# Side-chain swaps in a minibinder against a clathrin heavy chain linker domain protein

An arginine stands out on the helical surface studied here, a positive charge beside leucines, a methionine and a tyrosine. The target is a clathrin heavy chain linker core motif domain-containing protein from Bilateria, and the sequence shown may be a single domain of it. All structures and binding outcomes here are computed predictions, not measurements.

Target sequence: MVDVFTEYNLIQQCTSFLLDALKNNRPSEGPLQTRLLEMNLMHAPQVADAILGNQMFTHYDRAHIAQLCEKAGLLQRALEHYTDLYDIKRAVVHTHLLNPEWLVNFFGSLSVEDSLECLRAMYRLTSGRTCR

Starting 79-residue minibinder: MSRRELKEYYSNIATGFKNLFKALKRRLLRMARERAGGPDGELVREYVDRAIEELDEMYEAFMRNLERRLERELEALDQ

Structure prediction before any mutation:
């Protein structure tokens, strides 16, 4: 059996090789980009965060990766990828972990109606926790 | 984290929410102004008035929640 330290090192080695192999961001390599991000979102979220933050890739499955980002607690990355209001509302209610300046800019990118819906979702969670 | 640092942290979050709500109110008021005198101007004005009332209520709830969270963390720090 592989212990946790050895498994982590194998993942880092695989990531290093794939980052170099995929560095040219070729459209045909989308499935491998998805697999690389998926592996790191499961086992090394900080590495996935760095890859996404540097905007290294553009051909991966964005919807799938957004859901994995949310599951890994990378709410800013998830919100950067989501386009459906339902997904945005589900993620934004946990924004107490996000940079306030980033959050203001994010709401500025939404329509007034979508922003109101997000605030209503946040308000319902706040009211449910404090005034029941 | 010191008491001063904790207060600054919550103050920054409060400022962010204040700026967010102010920006949304400004966008709503612009919407009403642009539609004033048009065929749907009365309906838009009513929508904006209700939306601003709702925003004020939500803002006060968020600020009170931040104040309670700060108080709990300061009490925990003193123990």
């Amino acid at each position: 059996m592989v212990d946790v330290f050895t498994e982590y090192n194998l993942i880092q080695q695989c990531t290093s090789f794939l980052l170099d192999a995929l560095k040219n961001n070729r459209p045909s390599e989308g499935p491998l980009q998805t697999r690389l991000l998926e592996m790191n979102l499961m086992h090394a979220p900080q590495v996935a965060d760095a890859i996404l933050g540097n905007q290294m890739f553009t051909h991966y499955d964005r919807a799938h990766i957004a859901q994995l980002c949310e599951k890994a607690g990378l709410l800013q990355r998830a919100l950067e990828h989501y386009t459906d209001l339902y997904d945005i509302k589900r993620a934004v209610v946990h924004t107490h972990l996000l940079n306030p300046e980033w959050l203001v800019n994010f709401f500025g990118s939404l329509s007034v109606e979508d922003s109101l819906e997000c605030l209503r979702a946040m308000y319902r969670l706040t009211s449910g926790r404090t005034c029941r | 984290m010191s008491r001063r640092e904790l207060k600054e942290y919550y103050s920054n979050i409060a400022t962010g929410f204040k700026n967010l709500f102010k920006a949304l109110k400004r966008r709503l008021l612009r919407m009403a102004r642009e539609r004033a005198g048009g065929p749907d101007g009365e309906l838009v004005r009513e929508y904006v008035d209700r939306a601003i009332e709702e925003l004020d209520e939500m803002y006060e709830a968020f600020m009170r929640n931040l104040e309670r969270r700060l108080e709990r963390e300061l009490e925990a720090l003193d123990q």

The binder presents two helices. On the first, I13, F17, L20, F21, L24, R27 and L28 meet a stretch of the target running from P100 to M122. On the second, E54, L55, E57, M58, A61, F62 and N65 lie along the target's L116 to T126, which includes that arginine, R120.

Each mutant is compared with the parent, the best design so far, and replaces it only by ranking higher. Swapped residues always belong to the binder.

## E54->L

The E54->L mutant ranks far lower than the parent. E54, on the second helix, lies against the target's R120 and forms a salt bridge with it. Leucine offers a nonpolar surface but no charge, and the mutant has no reliably predicted binding position. The lost charge pair is a likely cause.

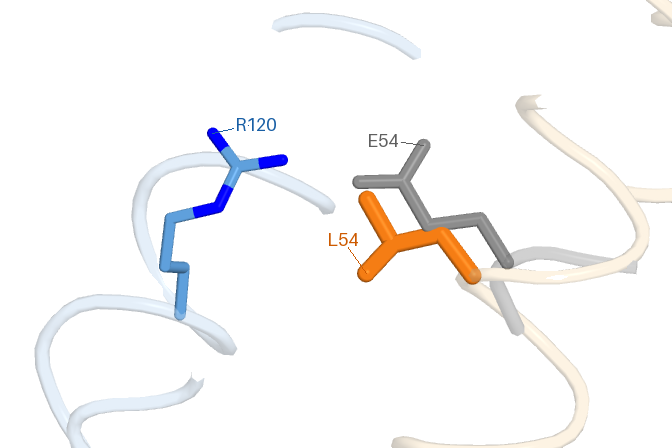
E54->L beside the target's R120, with the old side chain gray, the new one orange and target residues blue. Here and below, any dashes link polar atoms that lie close in one sampled model; the text counts only contacts that most of the models share.

## L20->I

With L20->I, the design ranks higher. Leucine at this first-helix position touches the target's F107, whereas isoleucine reaches L103 and V104 as well. The two are the same size, but isoleucine branches nearer the backbone, a shape that seems to suit this nonpolar patch.

Elsewhere, the binder's Y9 gains a hydrogen bond to the backbone of the target's H96, and the binder's R69 comes near a like charge, the target's R129. This mutant becomes the parent.

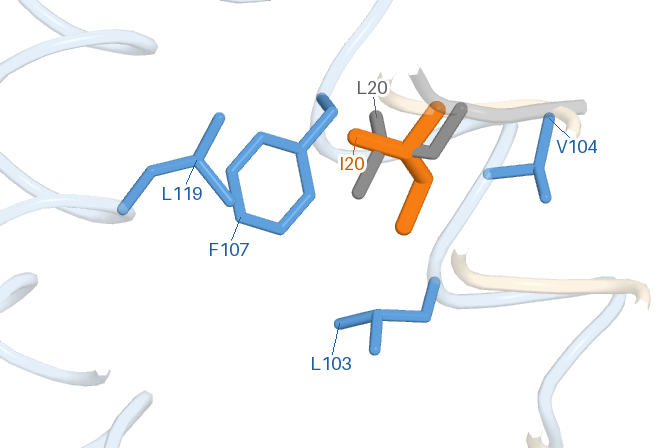
L20->I with the target's L103, V104, F107 and L119.

## K7->L

K7->L leaves the ranking essentially unchanged. Neither residue keeps a steady contact with the target from this spot on the first helix, which may be why losing the charge matters so little. The binder's Y9 loses its hydrogen bond to the target's H96 at no evident cost. The parent stays.

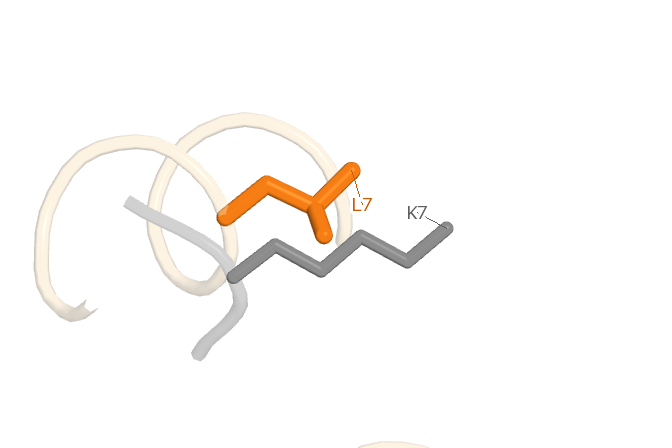
K7->L, with no target residue near enough to be drawn.

## M58->Y

The M58->Y mutant ranks much lower. From the second helix, methionine nestles against the target's L119, R120 and Y123. Tyrosine replaces that flexible chain with a broad, rigid ring, and the complex can no longer be modelled with confidence. The space probably cannot accommodate the ring.

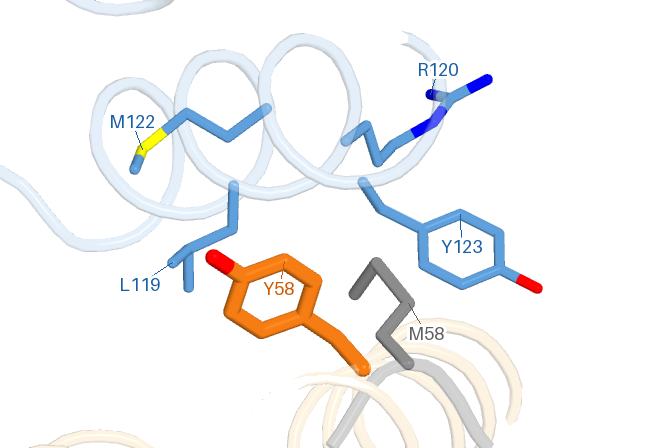
M58->Y among the target's L119, R120, M122 and Y123.

## L24->M/E54->Y/M58->L

Together, L24->M/E54->Y/M58->L rank far lower. In the parent, L24 contacts the target's V112, S115 and L116, E54 pairs with R120, and M58 covers L119, R120 and Y123. No dependable arrangement emerges for the mutant. Removing the charge at position 54 might be enough, but the three effects cannot be separated.

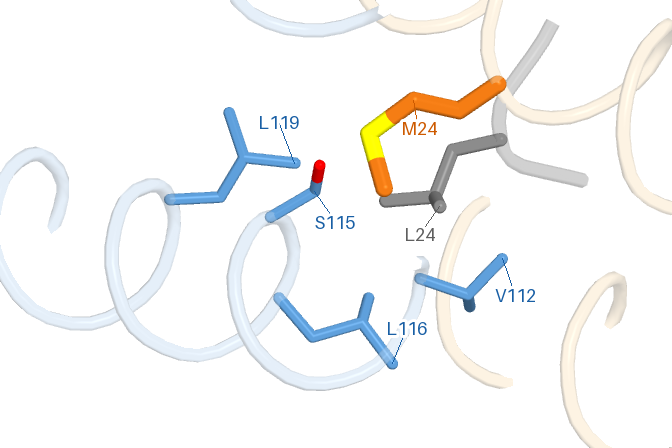
The L24->M swap with the target's V112, S115, L116 and L119.

## L24->Q

L24->Q ranks lower than the parent. Glutamine gives up leucine's packing against the target's V112, S115 and L116, and instead hydrogen-bonds to S115 and the backbone of V112. The binder's R27 also gains a hydrogen bond to the backbone of the target's F107, and R69 moves away from the target's R129.

These gains apparently fail to repay the lost nonpolar contact. A polar group must shed water to enter an interface, so its new hydrogen bonds often just replace those it had in solution.

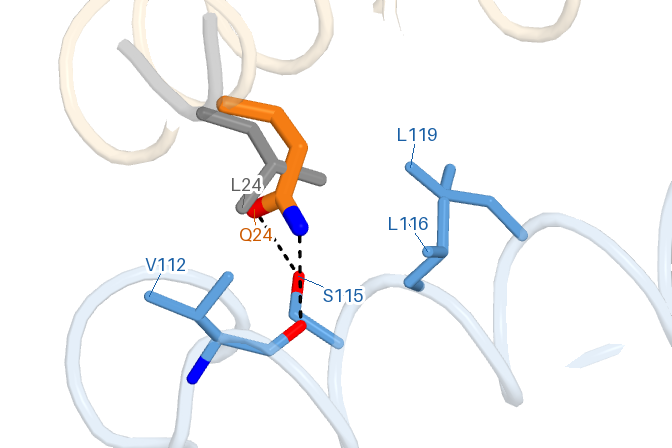
L24->Q beside the target's V112, S115, L116 and L119.

## F62->Q

The ranking falls far lower with F62->Q. The second-helix phenylalanine spreads over the target's M122, Y123 and T126, while glutamine makes only a hydrogen bond to T126. The binder's R69 again leaves the target's R129. One polar link appears a poor substitute for an aromatic ring covering three side chains.

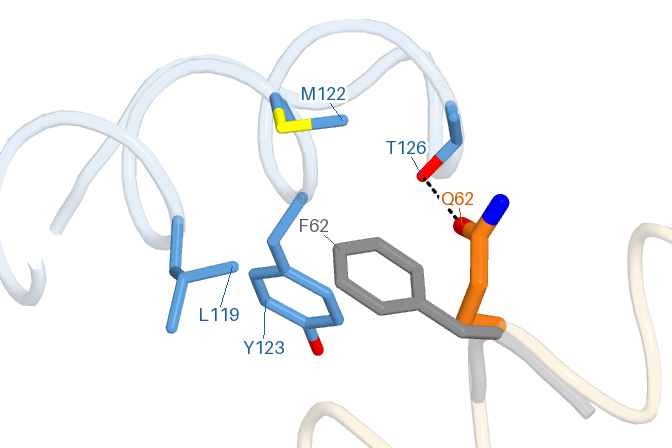
F62->Q with the target's L119, M122, Y123 and T126.

## Y9->Q/Y47->L/L55->S

Y9->Q/Y47->L/L55->S ranks much lower. In the parent, Y9 hydrogen-bonds to the backbone of the target's H96. On the second helix, Y47 grazes the target's L116 and L55 rests against it. The mutant's placement is uncertain. Small, polar serine could leave L116 poorly covered, although no swap is tested alone.

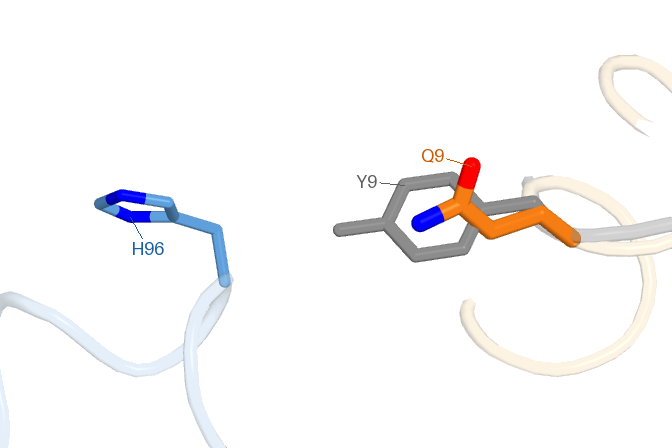
The Y9->Q swap near the target's H96, with the mutant laid onto the parent's pose.

## E54->A

Placing alanine at position 54, E54->A, ranks far lower. A methyl group cannot reproduce glutamate's salt bridge with the target's R120, and no convincing complex is predicted. Since small alanine and larger leucine fare alike, the missing charge is a better explanation than crowding.

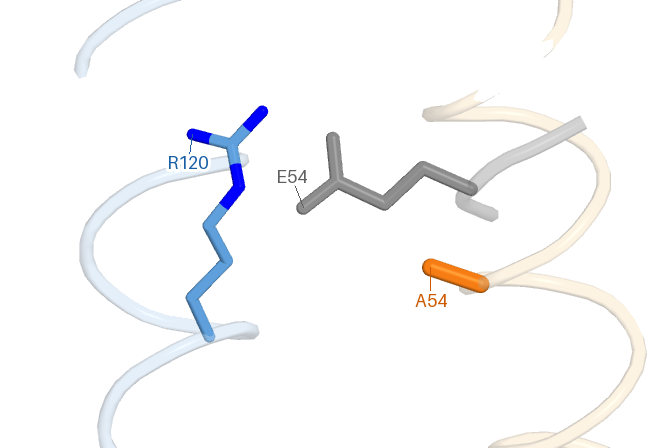
E54->A opposite the target's R120.

## E54->D

E54->D ranks about level with the parent. Aspartate, one carbon shorter, loses the packing against the target's R120 but keeps the salt bridge, and the binder's E57 picks up contact with the target's Y123. Alongside the leucine and alanine results, this suggests that negative charge matters more here than length. The parent retains E54.

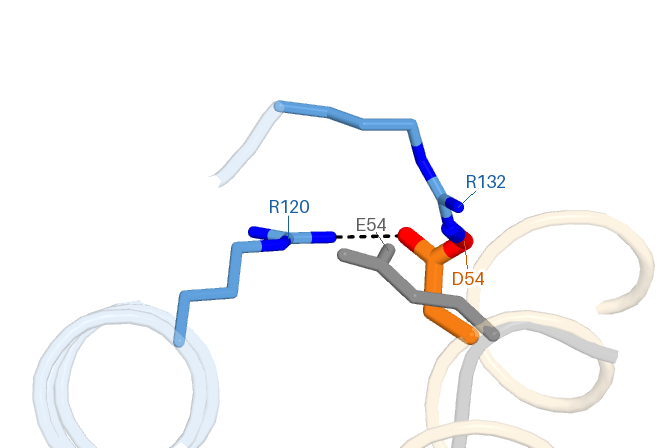
E54->D with the target's R120 and R132.

## F17->L/R27->N/L55->M

The F17->L/R27->N/L55->M combination ranks far lower. The parent's F17 meets the target's M122, R27 lies on V112 while hydrogen-bonding to the backbone of L110, and L55 touches L116. The swaps remove a ring, shorten a long polar side chain and reshape a nonpolar one. The mutant cannot be placed confidently, and any of them could contribute.

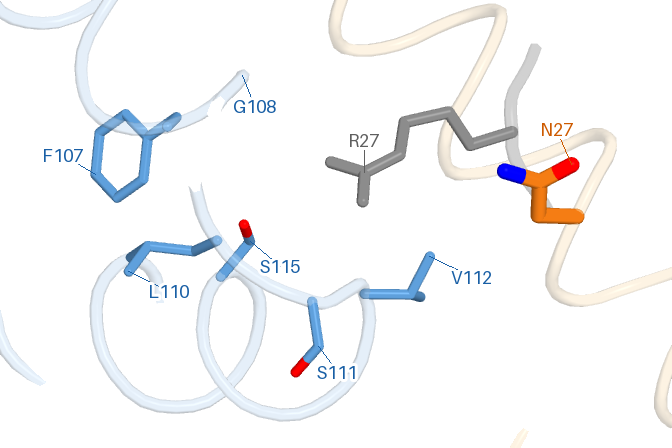
The R27->N swap near the target's F107, G108, L110, S111, V112 and S115.

## I20->G/F21->D/L28->F

A much lower ranking follows I20->G/F21->D/L28->F. All three lie on the first helix, where I20 contacts the target's L103, V104 and F107, F21 contacts L119, and L28 contacts V112. No trustworthy binding position remains. Glycine removes a side chain and tends to weaken helices, while aspartate puts charge beside a leucine. Both are plausible liabilities, though neither is isolated.

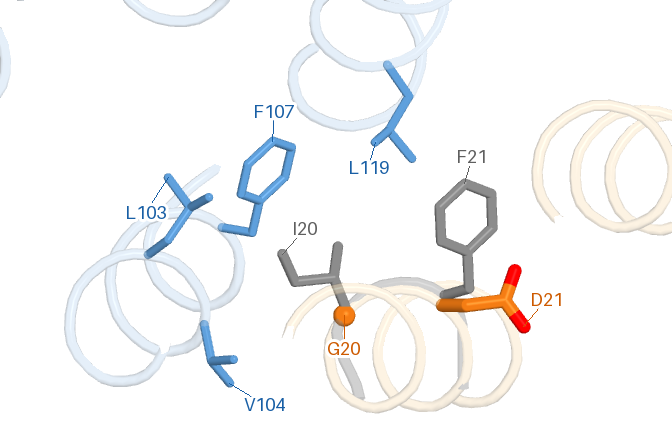
I20->G/F21->D with the target's L103, V104, F107 and L119, the mutant laid onto the parent's pose.

## E54->L with I20 present

Made on the parent carrying I20, E54->L again ranks far lower. Glutamate's salt bridge to the target's R120 is no longer possible, and the predicted placement is again unreliable. The broader packing at position 20 does not seem to compensate.

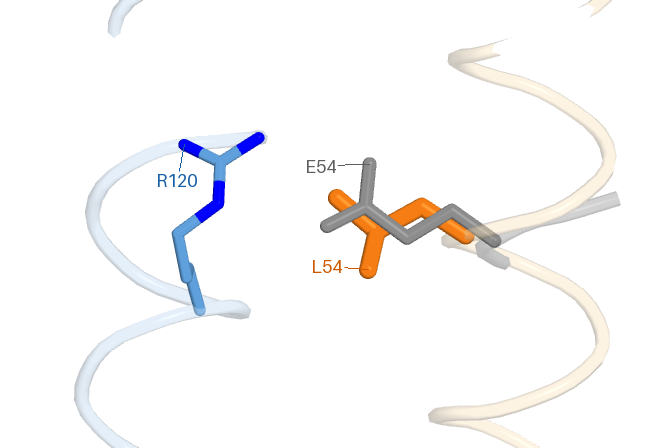
E54->L next to the target's R120.

## L24->A

The L24->A mutant ranks far lower. Alanine suits a helix but is too short to span the target's V112, S115 and L116 as leucine does, and the complex becomes uncertain. Taken with the glutamine result, this suggests that position 24 needs both bulk and nonpolar character.

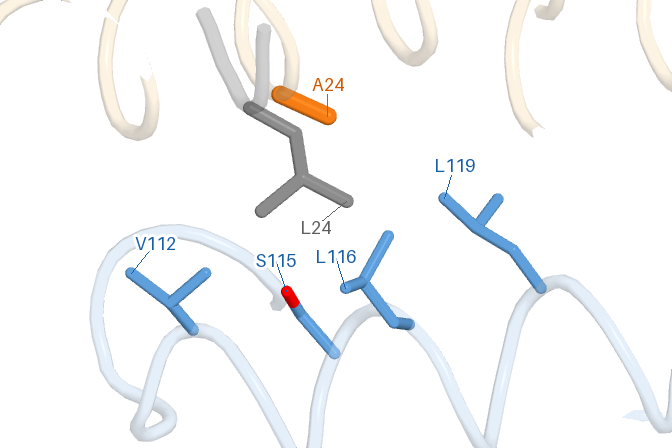
L24->A facing the target's V112, S115, L116 and L119.

## I13->F/N19->Y/L28->F

I13->F/N19->Y/L28->F ranks much lower. On the first helix, I13 only brushes the target's P100, whereas F13 lies against both T95 and P100. Y19 keeps asparagine's contact with the target's V104, and F28 touches L116 in addition to V112. Meanwhile the binder's L24 loses the target's L116, and R69 moves away from R129.

The larger rings may disturb existing packing, but the contacts do not clearly explain so large a drop.

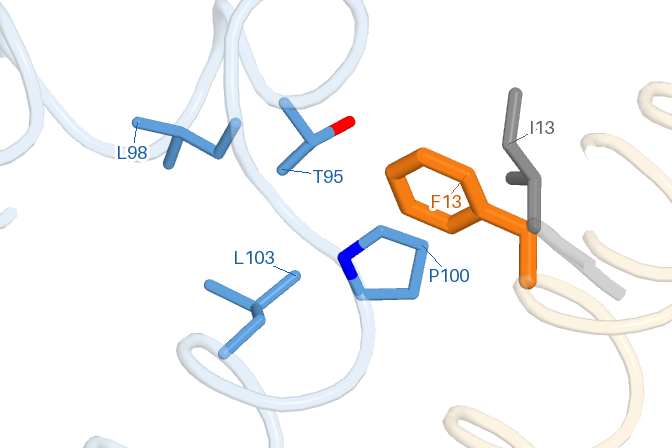
The I13->F swap with the target's T95, L98, P100 and L103.

## N12->R/M31->R/A61->V

N12->R/M31->R/A61->V ranks higher. On the first helix, N12 hardly reaches the target's P100, but R12 rests on it and forms a salt bridge with E101. M31 has no steady partner, whereas R31 pairs with the target's E113. On the second helix, valine keeps alanine's contact with the target's Y123. The binder's R69 also leaves the target's R129.

Matching two target glutamates with arginines is a plausible source of the gain, though no single swap can be credited. All three pass into the new parent.

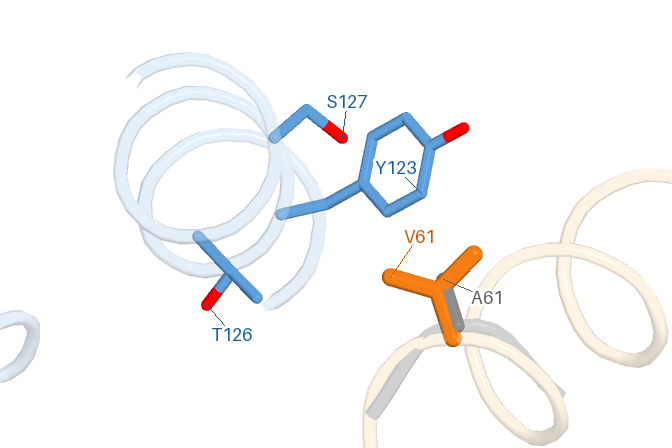
The A61->V swap beside the target's Y123, T126 and S127.

## I13->R

With I13->R, the mutant ranks higher than the parent. Isoleucine here lies against the target's P100. Arginine keeps that contact and adds a hydrogen bond to the backbone of L98, in a target loop. Its long carbon chain can pack while its tip donates hydrogen bonds, so it probably gains a polar link without sacrificing coverage. R13 is carried forward.

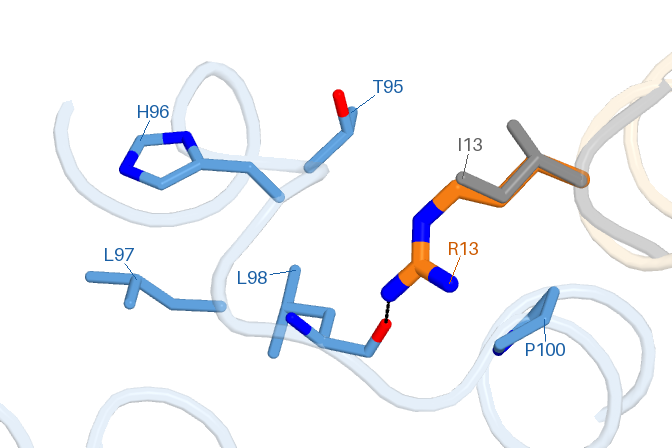
I13->R with the target's T95, H96, L97, L98 and P100.

## E57->L

E57->L makes no appreciable difference to the ranking. The second-helix glutamate hydrogen-bonds to the target's Y123, while leucine makes no lasting contact. That bond seems to contribute little, in contrast to the salt bridge at nearby E54. The parent keeps E57.

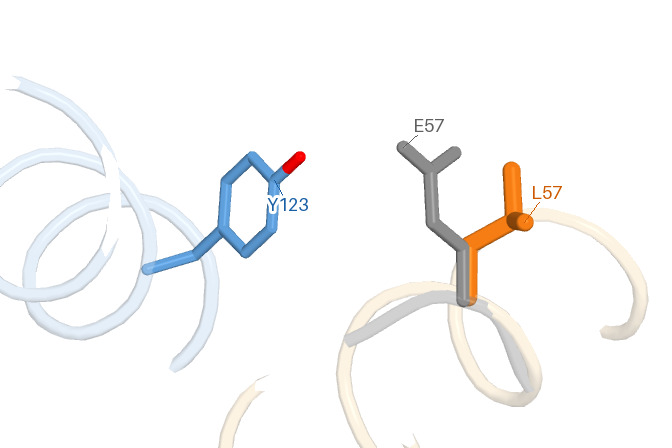
E57->L near the target's Y123.

## I20->V

The I20->V mutant ranks lower. Valine shares isoleucine's branching but lacks one carbon, and it keeps the target's V104 and F107 while losing L103. The binder's F17 also loses contact with the target's T95. This patch appears to reward reach as well as shape, and I20 stays.

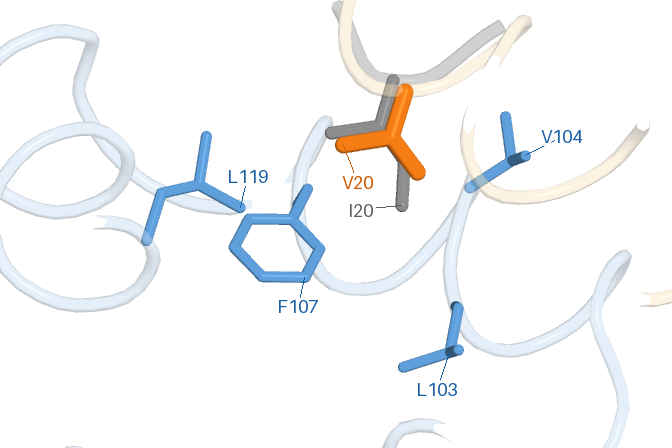
I20->V against the target's L103, V104, F107 and L119.

## The resulting design

The best design carries N12->R/I13->R/L20->I/M31->R/A61->V. It ranks far higher than the starting binder, and its interface is predicted with confidence.

Final sequence: MSRRELKEYYSRRATGFKNIFKALKRRLLRRARERAGGPDGELVREYVDRAIEELDEMYEVFMRNLERRLERELEALDQ

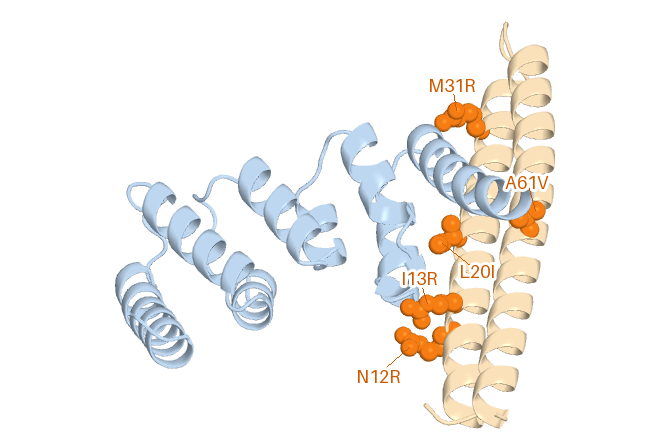
The whole final complex, with the target pale blue, the binder pale orange and side chains that differ from the start shown as orange spheres.

## What this target wants from a binder

The predictions favor a nonpolar center with well-matched charges around it. Binder position 54 needs an acidic side chain, glutamate or aspartate, opposite the target's R120. At position 20, isoleucine covers the target's L103, V104 and F107 better than leucine or valine. The favored residues also include L24 against the target's V112, S115 and L116, flexible M58 against L119, R120 and Y123, and aromatic F62 against M122 and Y123. The binder's F17, F21, R27, L28 and L55 complete this surface, although they are changed only in combinations.

Toward the edges, the predictions favor arginine at position 13, reaching the backbone of the target's L98. R12 and R31, facing the target's E101 and E113, are favored as a group with V61. Positions 7 and 57 tolerate leucine without benefit.

The changes to avoid, by these predictions, are neutralizing position 54, shrinking 20 or 24, placing tyrosine at 58, and trading nonpolar packing at 24 or 62 for glutamine's hydrogen bonds.